Q: The target is a DUF1922 domain-containing protein from a Nitrososphaeria archaeon, possibly just one domain of it: MRKRVYKVVLCKNCGHIQITYAENSYQCFRCGTIMELESSKIIFRTLDLKKAKEKLIDLKSIKQPEFKKLSGR

The starting binder is an antibody Fv, its heavy chain (HC) and light chain (LC) each numbered sequentially: VH: EVQLVESGGGLVQPGGSLRLSCAASGFTISDYIIHWVRQAPGQGLEWVAYISVGSGRTSYADSVKGRFTISADTSKNTAYLQMNSLRAEDTAVYYCARVEPDEFGLTHEGGLTYWGQGTLVTVSS VL: DIQMTQSPSSLSASVGDRVTITCRASQSVSDLFAWYQQKPGKAPKLLIYSTDDLASGVPSRFSGSRSGTDFTLTISSLQPEDFATYYCQQFSSSSQTATFGQGTKVEIK

Structure prediction before any mutation:
């Protein structure tokens, strides 16, 4: 299995925040724009997907009960 | 379950128009990107267009720009492909397709996971 | 638009063979690259996304790889259900479009 670097990224076109493990380009889930990865667009990076998800939740809205339920799956 | 069902295909004369529908069930299309991909008889796949339903952003292949318009009606959970100025080379089975993202945006990046059954468009005199 | 040149256009193979299919991009491209399997009368099925990640439910005998602008799909030991046509697909950030290769038909020998 390859190690993945999970990146929390911000779409420069629409402001959507998502996780990607792509190395050079990703597609924004919200607007569909295909974005080139650059270090200035990466908010957070980790080898641990759980940490990436926790960071994303913190950035979007801290203490949403629905997110806590989804994390507890 | 996630399903996509195309309809509206048929026989049309060159220069004519046709509107295809992609009815979605099992998900709300306003949260997704919907693609159209076509396949001429005995030929390979050709990407046609996508729409980000929530934002309204679209992109088209050069072969259809100015003739085809992709749109969506969120109240009907349906995407559309309006095809104008049809040519014989537009004869194909038309598929709609969707990526598989989760709420965190972790998707099958670069891949179309869900496809409909296709609808046949024949452009002939 | 990026051109995707897929080779070979067809091949004949026996059950158990290793099969290799290549797509070459006409210019430098990203890892947003996928492989599909299609059987007659059916919609395509995603096999590989993001260059080398297996889609859900796809057997581990399928693998993807990349060297520069050359992308490769490998079937390590061909099975009867693998006789189909295979397509590569790439997204382009510069044009915001997608492009499929011409296809490779894998036939029984």
């Amino acid at each position: 299995m390859r190690k993945r670097v999970y990146k929390v990224v911000l779409c420069k076109n629409c402001g959507h925040i998502q996780i990607t493990y792509a190395e050079n380009s990703y597609q924004c889930f919200r607007c569909g724009t295909i974005m080139e990865l650059e270090s200035s667009k990466i908010i957070f990076r980790t080898l641990d997907l759980k940490k990436a998800k926790e960071k994303l939740i913190d950035l979007k809205s801290i203490k949403q009960p629905e997110f806590k339920k989804l994390s507890g799956r | 379950e996630v399903q996509l069902v195309e309809s509206g295909g048929g026989l049309v004369q060159p220069g004519g128009s046709l509107r295809l529908s992609c009815a979605a069930s099992g998900f709300t299309i306003s949260d997704y990107i919907i693609h159209w991909v076509r396949q001429a008889p005995g030929q390979g796949l050709e990407w046609v267009a996508y729409i980000s339903v929530g934002s309204g952003r679209t992109s088209y292949a050069d072969s259809v720009k100015g003739r085809f318009t992709i749109s969506a009606d969120t109240s009907k959970n349906t995407a559309y492909l309006q095809m104008n100025s049809l040519r014989a080379e537009d004869t194909a089975v038309y598929y709609c397709a969707r990526v598989e993202p989760d709420e965190f945006g972790l998707t099958h990046e670069g891949g179309l996971t869900y496809w409909g059954q296709g609808t046949l468009v024949t452009v002939s005199s | 638009d990026i051109q995707m040149t897929q080779s070979p256009s067809s091949l004949s193979a026996s059950v158990g063979d290793r099969v290799t299919i290549t797509c070459r991009a006409s210019q430098s491209v990203s890892d947003l690259f996928a492989w599909y399997q299609q059987k007659p009368g059916k919609a395509p099925k995603l096999l590989i996304y993001s260059t080398d990640d297996l889609a859900s439910g796809v057997p581990s005998r399928f693998s993807g790889s990349r060297s520069g602008t050359d992308f490769t799909l490998t079937i390590s030991s061909l099975q009867p259900e693998d006789f189909a046509t295979y397509y590569c697909q790439q997204f382009s950030s510069s044009s915001q479009t997608a492009t499929f290769g011409q296809g490779t038909k894998v036939e029984i020998k």

Where does it sit?

A: All structures and binding outcomes here are computed, with nothing measured. HC loops cover the target's Phe29 to Gly32 and reach Ile19 and a helix bearing Leu49, Leu56 and Ile57. LC loops meet the target's Arg2, Arg4, Tyr21, Asn24 to Tyr26, and Ile34.

Q: LC Leu32, in CDR-L1, rests against target Ser25 and Tyr26. Does Leu32Tyr favour or disfavour complex formation?

A: It is predicted to disfavour it. No reliable pose emerges, so poor fit of the larger ring is only a guess. The starting design remains the current lead.

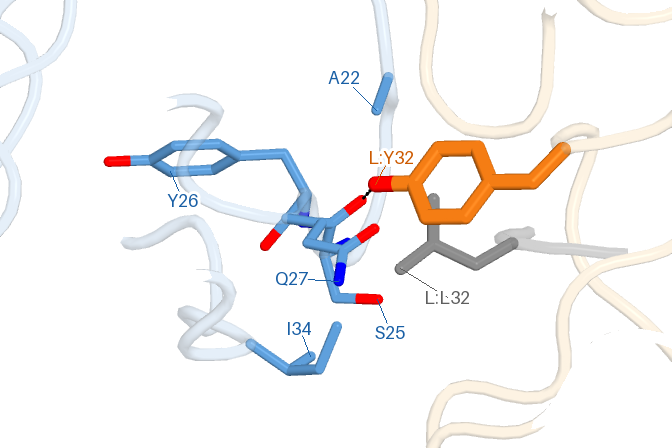
LC Leu32Tyr near target Ser25, Tyr26 and Gln27, with the old side chain gray, the new orange and target residues blue. Dashes in these pictures mark polar contacts in a single prediction; the text counts only contacts that most of the models share.

Q: HC Tyr50 hydrogen-bonds to the target's Gly32 backbone, while LC Asp53 pairs with target Arg4 and bonds to Tyr21. Does the HC Tyr50Phe, LC Asp53Ser variant hold on more tightly?

A: Seemingly not; its predicted grip stays similar. Phe50 still lies against Gly32, and Ser53 hydrogen-bonds to both former partners, perhaps softening the loss of charge. Neither mutation is kept.

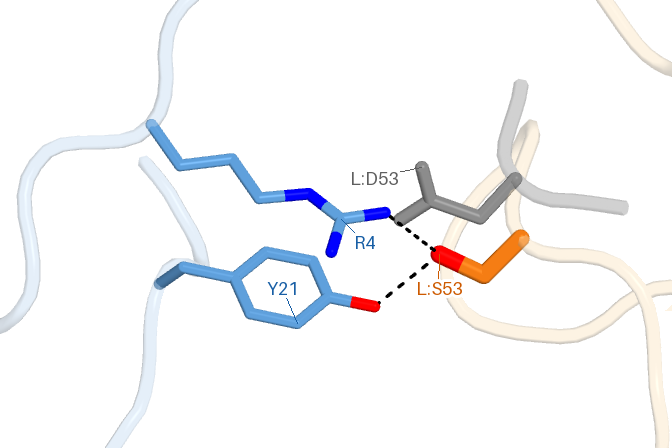
LC Asp53Ser beside target Arg4 and Tyr21.

Q: HC Pro101, in CDR-H3, leans on target Phe29. Does Pro101Arg weaken or strengthen the grip?

A: It strengthens the predicted grip, and joins the current lead. Arg101 touches the same ring, so the contacts leave the gain unexplained. A long cationic side chain may suit an aromatic face, or losing proline may relax the loop.

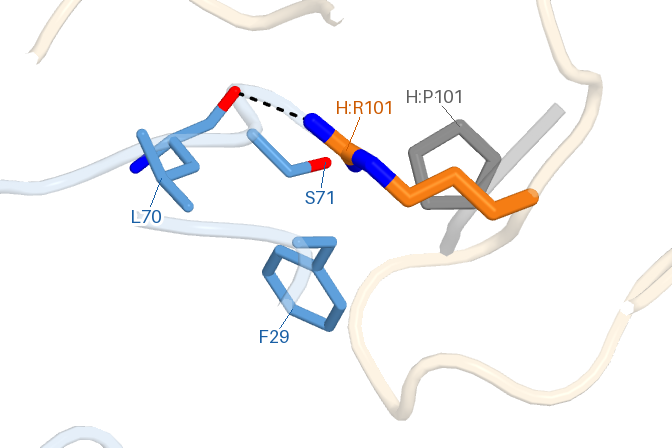
HC Pro101Arg with target Phe29, Leu70 and Ser71.

Q: HC Gly54 has no steady partner, and LC Ser50 only grazes target Arg2 and Tyr21. Is formation favoured by HC Gly54Glu with LC Ser50Met?

A: Strongly favoured, the predictions say, and both are carried forward. Glu54 forms a salt bridge with target Arg30. Met50 lies against target Tyr21 and Ala22, its backbone bonding to Arg2. Charge pairing and nonpolar burial could each help, but this variant cannot separate them.

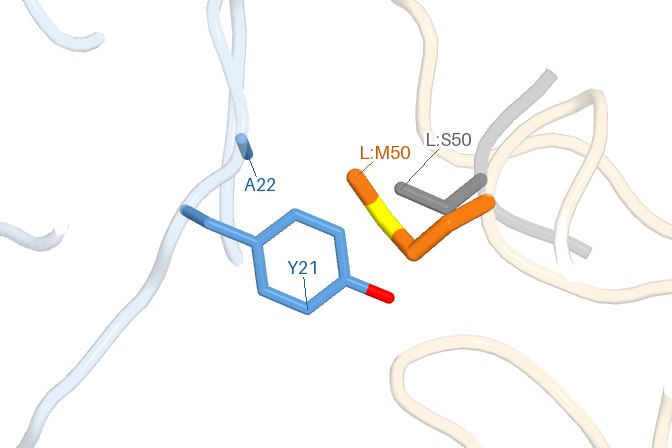
LC Ser50Met beside target Tyr21 and Ala22.

Q: LC Leu32 now touches just target Tyr26. Does the Leu32Lys variant hold tighter?

A: Seemingly not; its modelled grip loosens greatly, so leucine stays. Lys32 leaves Tyr26 and merely brushes target Ser25 and Gln27. Given tyrosine's result too, this spot probably prefers a compact, nonpolar side chain.

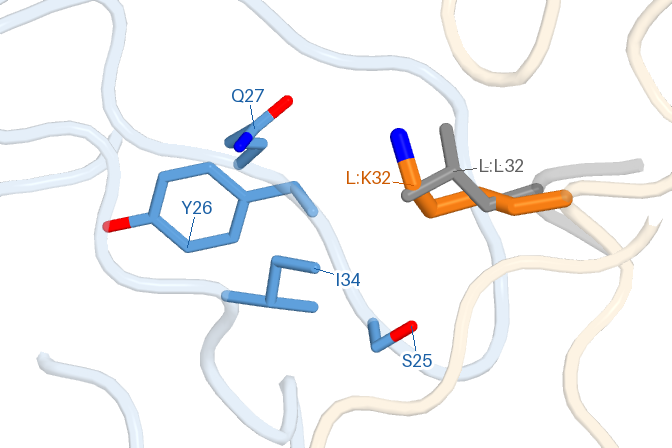
LC Leu32Lys among target Ser25, Tyr26, Gln27 and Ile34.

Q: Next door, LC Asp31 hydrogen-bonds to the backbone of target Glu23 and Asn24. Does LC Asp31Gly, combined with Leu32Tyr, weaken or strengthen the grip?

A: The predicted grip is much weaker, and both are dropped. Gly31 retains only a backbone bond to Asn24, while Tyr32 engages target Gln27 in place of Tyr26. Tyrosine already costs something alone, so glycine's share is uncertain.

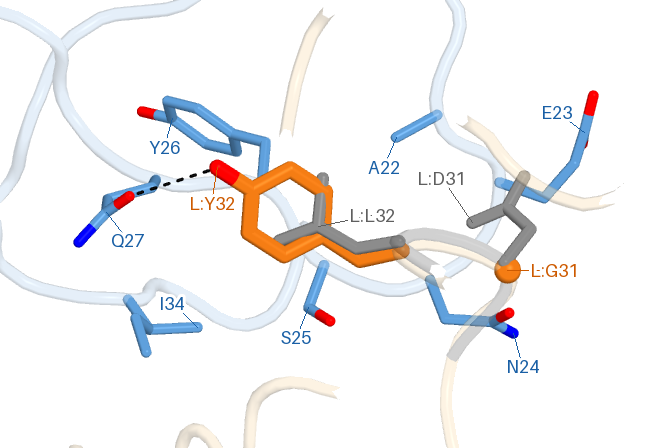
LC Asp31Gly and Leu32Tyr along target Ala22 to Gln27.

Q: HC Ser52 bonds to the target's Arg30 backbone and touches Cys31; LC Met50 covers target Tyr21 and Ala22. Do HC Ser52Ile and LC Met50Phe favour formation?

A: They heavily disfavour it in the prediction, and neither is adopted. There is no trustworthy pose to inspect. Branched isoleucine or rigid phenylalanine might crowd the interface, but either could be responsible.

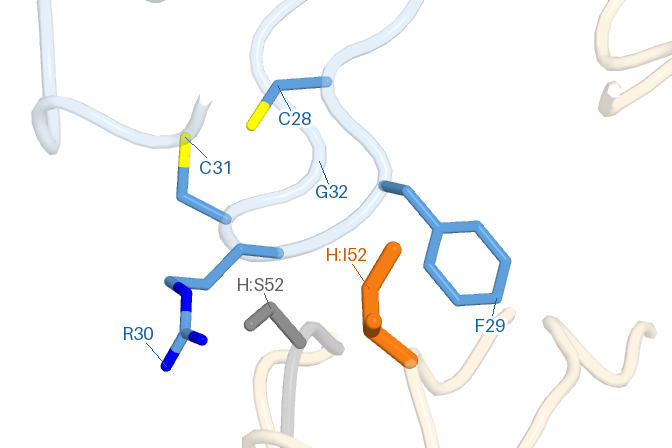
HC Ser52Ile near target Cys28 to Gly32.

Q: HC Leu106 sits against target Ile19, Tyr21 and Leu49. Does Leu106Val hold on more tightly?

A: Seemingly not; the expected grip is similar, and leucine remains. Valine loses Tyr21 but still reaches Ile19 and Leu49, apparently enough for this hydrophobic patch.

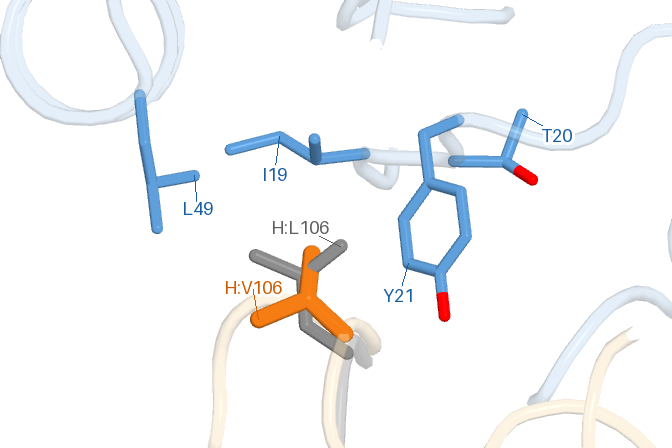
HC Leu106Val with target Ile19, Thr20, Tyr21 and Leu49.

Q: HC Gly105 skims target Ile19 and Phe29. Which way does Gly105Ser move the grip?

A: Neither way, as computed, so it is left out. Serine finds no lasting partner. HC Phe104 loses target Ile19 while HC Glu103 gains target His16 and Lys60, changes that may cancel.

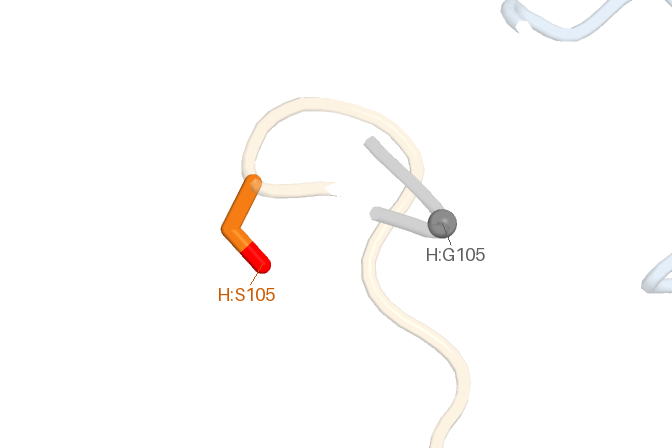
HC Gly105Ser, with the earlier binder overlaid on the new pose and no target residue near enough to draw.

Q: In CDR-H2, HC Ser52 bonds to the target's Arg30 backbone and HC Arg57 to target Thr33. Is formation favoured by Ser52Ala with Arg57Gly?

A: Favoured, by prediction, and both enter the current lead. Ala52 keeps touching target Cys31, Gly57 hardly reaches it, and HC Ser55 takes over the bond to Arg30. Smaller residues may let the loop settle better, though neither mutation can be credited alone.

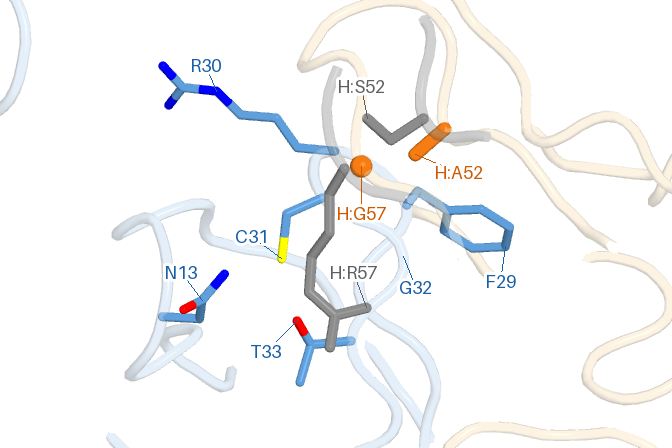
HC Ser52Ala and Arg57Gly around target Phe29 to Thr33.

Q: Besides that bond, HC Ser55 touches target Cys31. Does the Ser55Gly variant hold tighter?

A: Seemingly not; its modelled grip stays similar, and serine is retained. Glycine bonds to target Arg30 backbone to backbone, perhaps standing in for serine. The HC Glu54 salt bridge disappears, hinting that it is not essential.

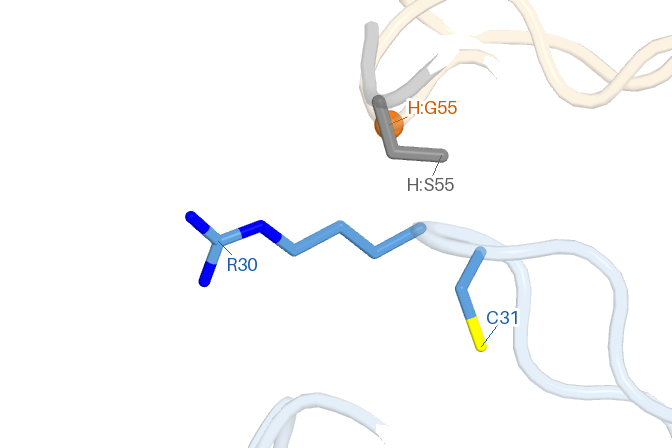
HC Ser55Gly beside target Arg30 and Cys31.

Q: HC Arg101 rests on target Phe29, and LC Val29 scarcely meets target Asn24. Do HC Arg101Lys and LC Val29Asn weaken or strengthen the grip?

A: Neither; the predicted grip is essentially unchanged, as is the current lead. Lys101 still meets Phe29 and Asn29 remains peripheral, suggesting either long, basic side chain can serve at 101.

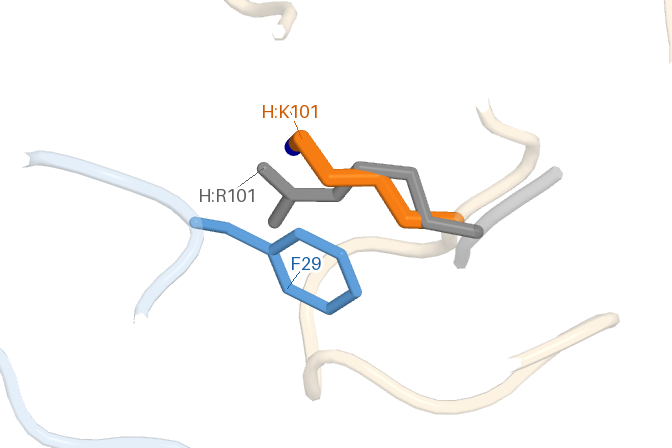
HC Arg101Lys against target Phe29.

Q: LC Met50 contacts target Arg2, Tyr21 and Ala22. Does reverting it, Met50Ser, favour formation?

A: It disfavours predicted formation, so methionine stays. Serine only grazes Tyr21, and the other contacts vanish. This isolates a contribution from Met50, probably because its flexible nonpolar chain covers surface that serine cannot reach.

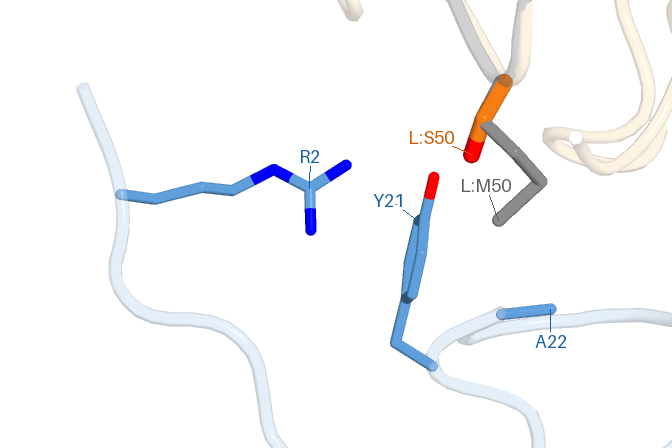
LC Met50Ser with target Arg2, Tyr21 and Ala22.

Q: HC Tyr50 and LC Gln96 bond to the backbone of target Gly32 and Ile34, respectively. Does the HC Tyr50His, LC Gln96Thr variant hold on more tightly?

A: Seemingly not; its computed grip loosens, and both are discarded. His50 touches Gly32 without bonding, while Thr96 preserves the Ile34 bond and adds contact with target Thr33. The earlier Phe50 variant lacks the Gly32 bond too without a predicted penalty, so that loss is an incomplete explanation.

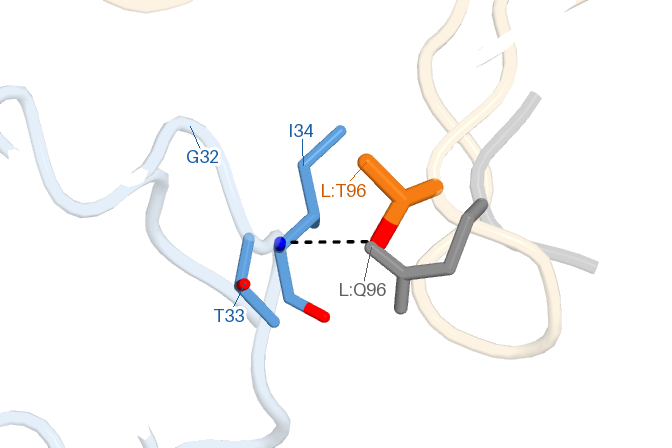
LC Gln96Thr near target Gly32, Thr33 and Ile34.

Q: HC Gly105 lies at the fringe of target Ile19 and Phe29, and LC Asp31 engages target Ala22 to Asn24. Does HC Gly105Ser with LC Asp31Tyr weaken or strengthen the grip?

A: Neither, according to the predictions, so neither is kept. Ser105 touches Ile19, and HC Leu106 shifts toward target Gln27 and Phe29. Tyr31 lies against Glu23 and Asn24, keeping its own backbone bond to Asn24; that packing may replace aspartate's side-chain bonds.

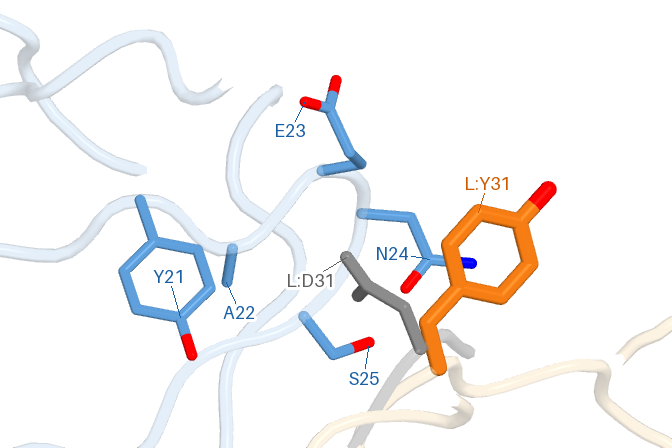
LC Asp31Tyr along target Tyr21 to Ser25.

Q: Which design comes out best overall?

A: The one carrying HC Ser52Ala, Gly54Glu, Arg57Gly and Pro101Arg with LC Ser50Met. It has a confidently modelled interface and is predicted to bind far better than the start: VH: EVQLVESGGGLVQPGGSLRLSCAASGFTISDYIIHWVRQAPGQGLEWVAYIAVESGGTSYADSVKGRFTISADTSKNTAYLQMNSLRAEDTAVYYCARVERDEFGLTHEGGLTYWGQGTLVTVSS VL: DIQMTQSPSSLSASVGDRVTITCRASQSVSDLFAWYQQKPGKAPKLLIYMTDDLASGVPSRFSGSRSGTDFTLTISSLQPEDFATYYCQQFSSSSQTATFGQGTKVEIK

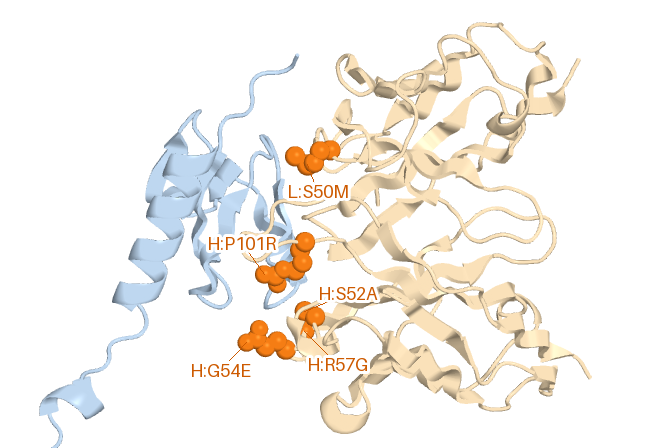
The whole final complex, target pale blue and binder pale orange, with side chains that differ from the start as orange spheres.

Q: What does this target want from a binder?

A: The predictions favour leucine at LC 32 against target Tyr26, methionine at LC 50 over target Tyr21 and Ala22, and arginine, or probably lysine, at HC 101 on target Phe29. Around target Arg30 and Cys31, they favour small residues at HC 52 and 57 together, with glutamate at HC 54 compatible but unproven alone.

Leucine or valine at HC 106 suits the hydrophobic patch at target Ile19 and Leu49. HC Phe104 lies against the target helix and LC Asp52 pairs with target Arg2, though neither is varied here.

The predictions argue against tyrosine or lysine at LC 32 and serine at LC 50. They also disfavour HC Ile52 with LC Phe50, and HC His50 with LC Thr96, without singling out either member of those pairs.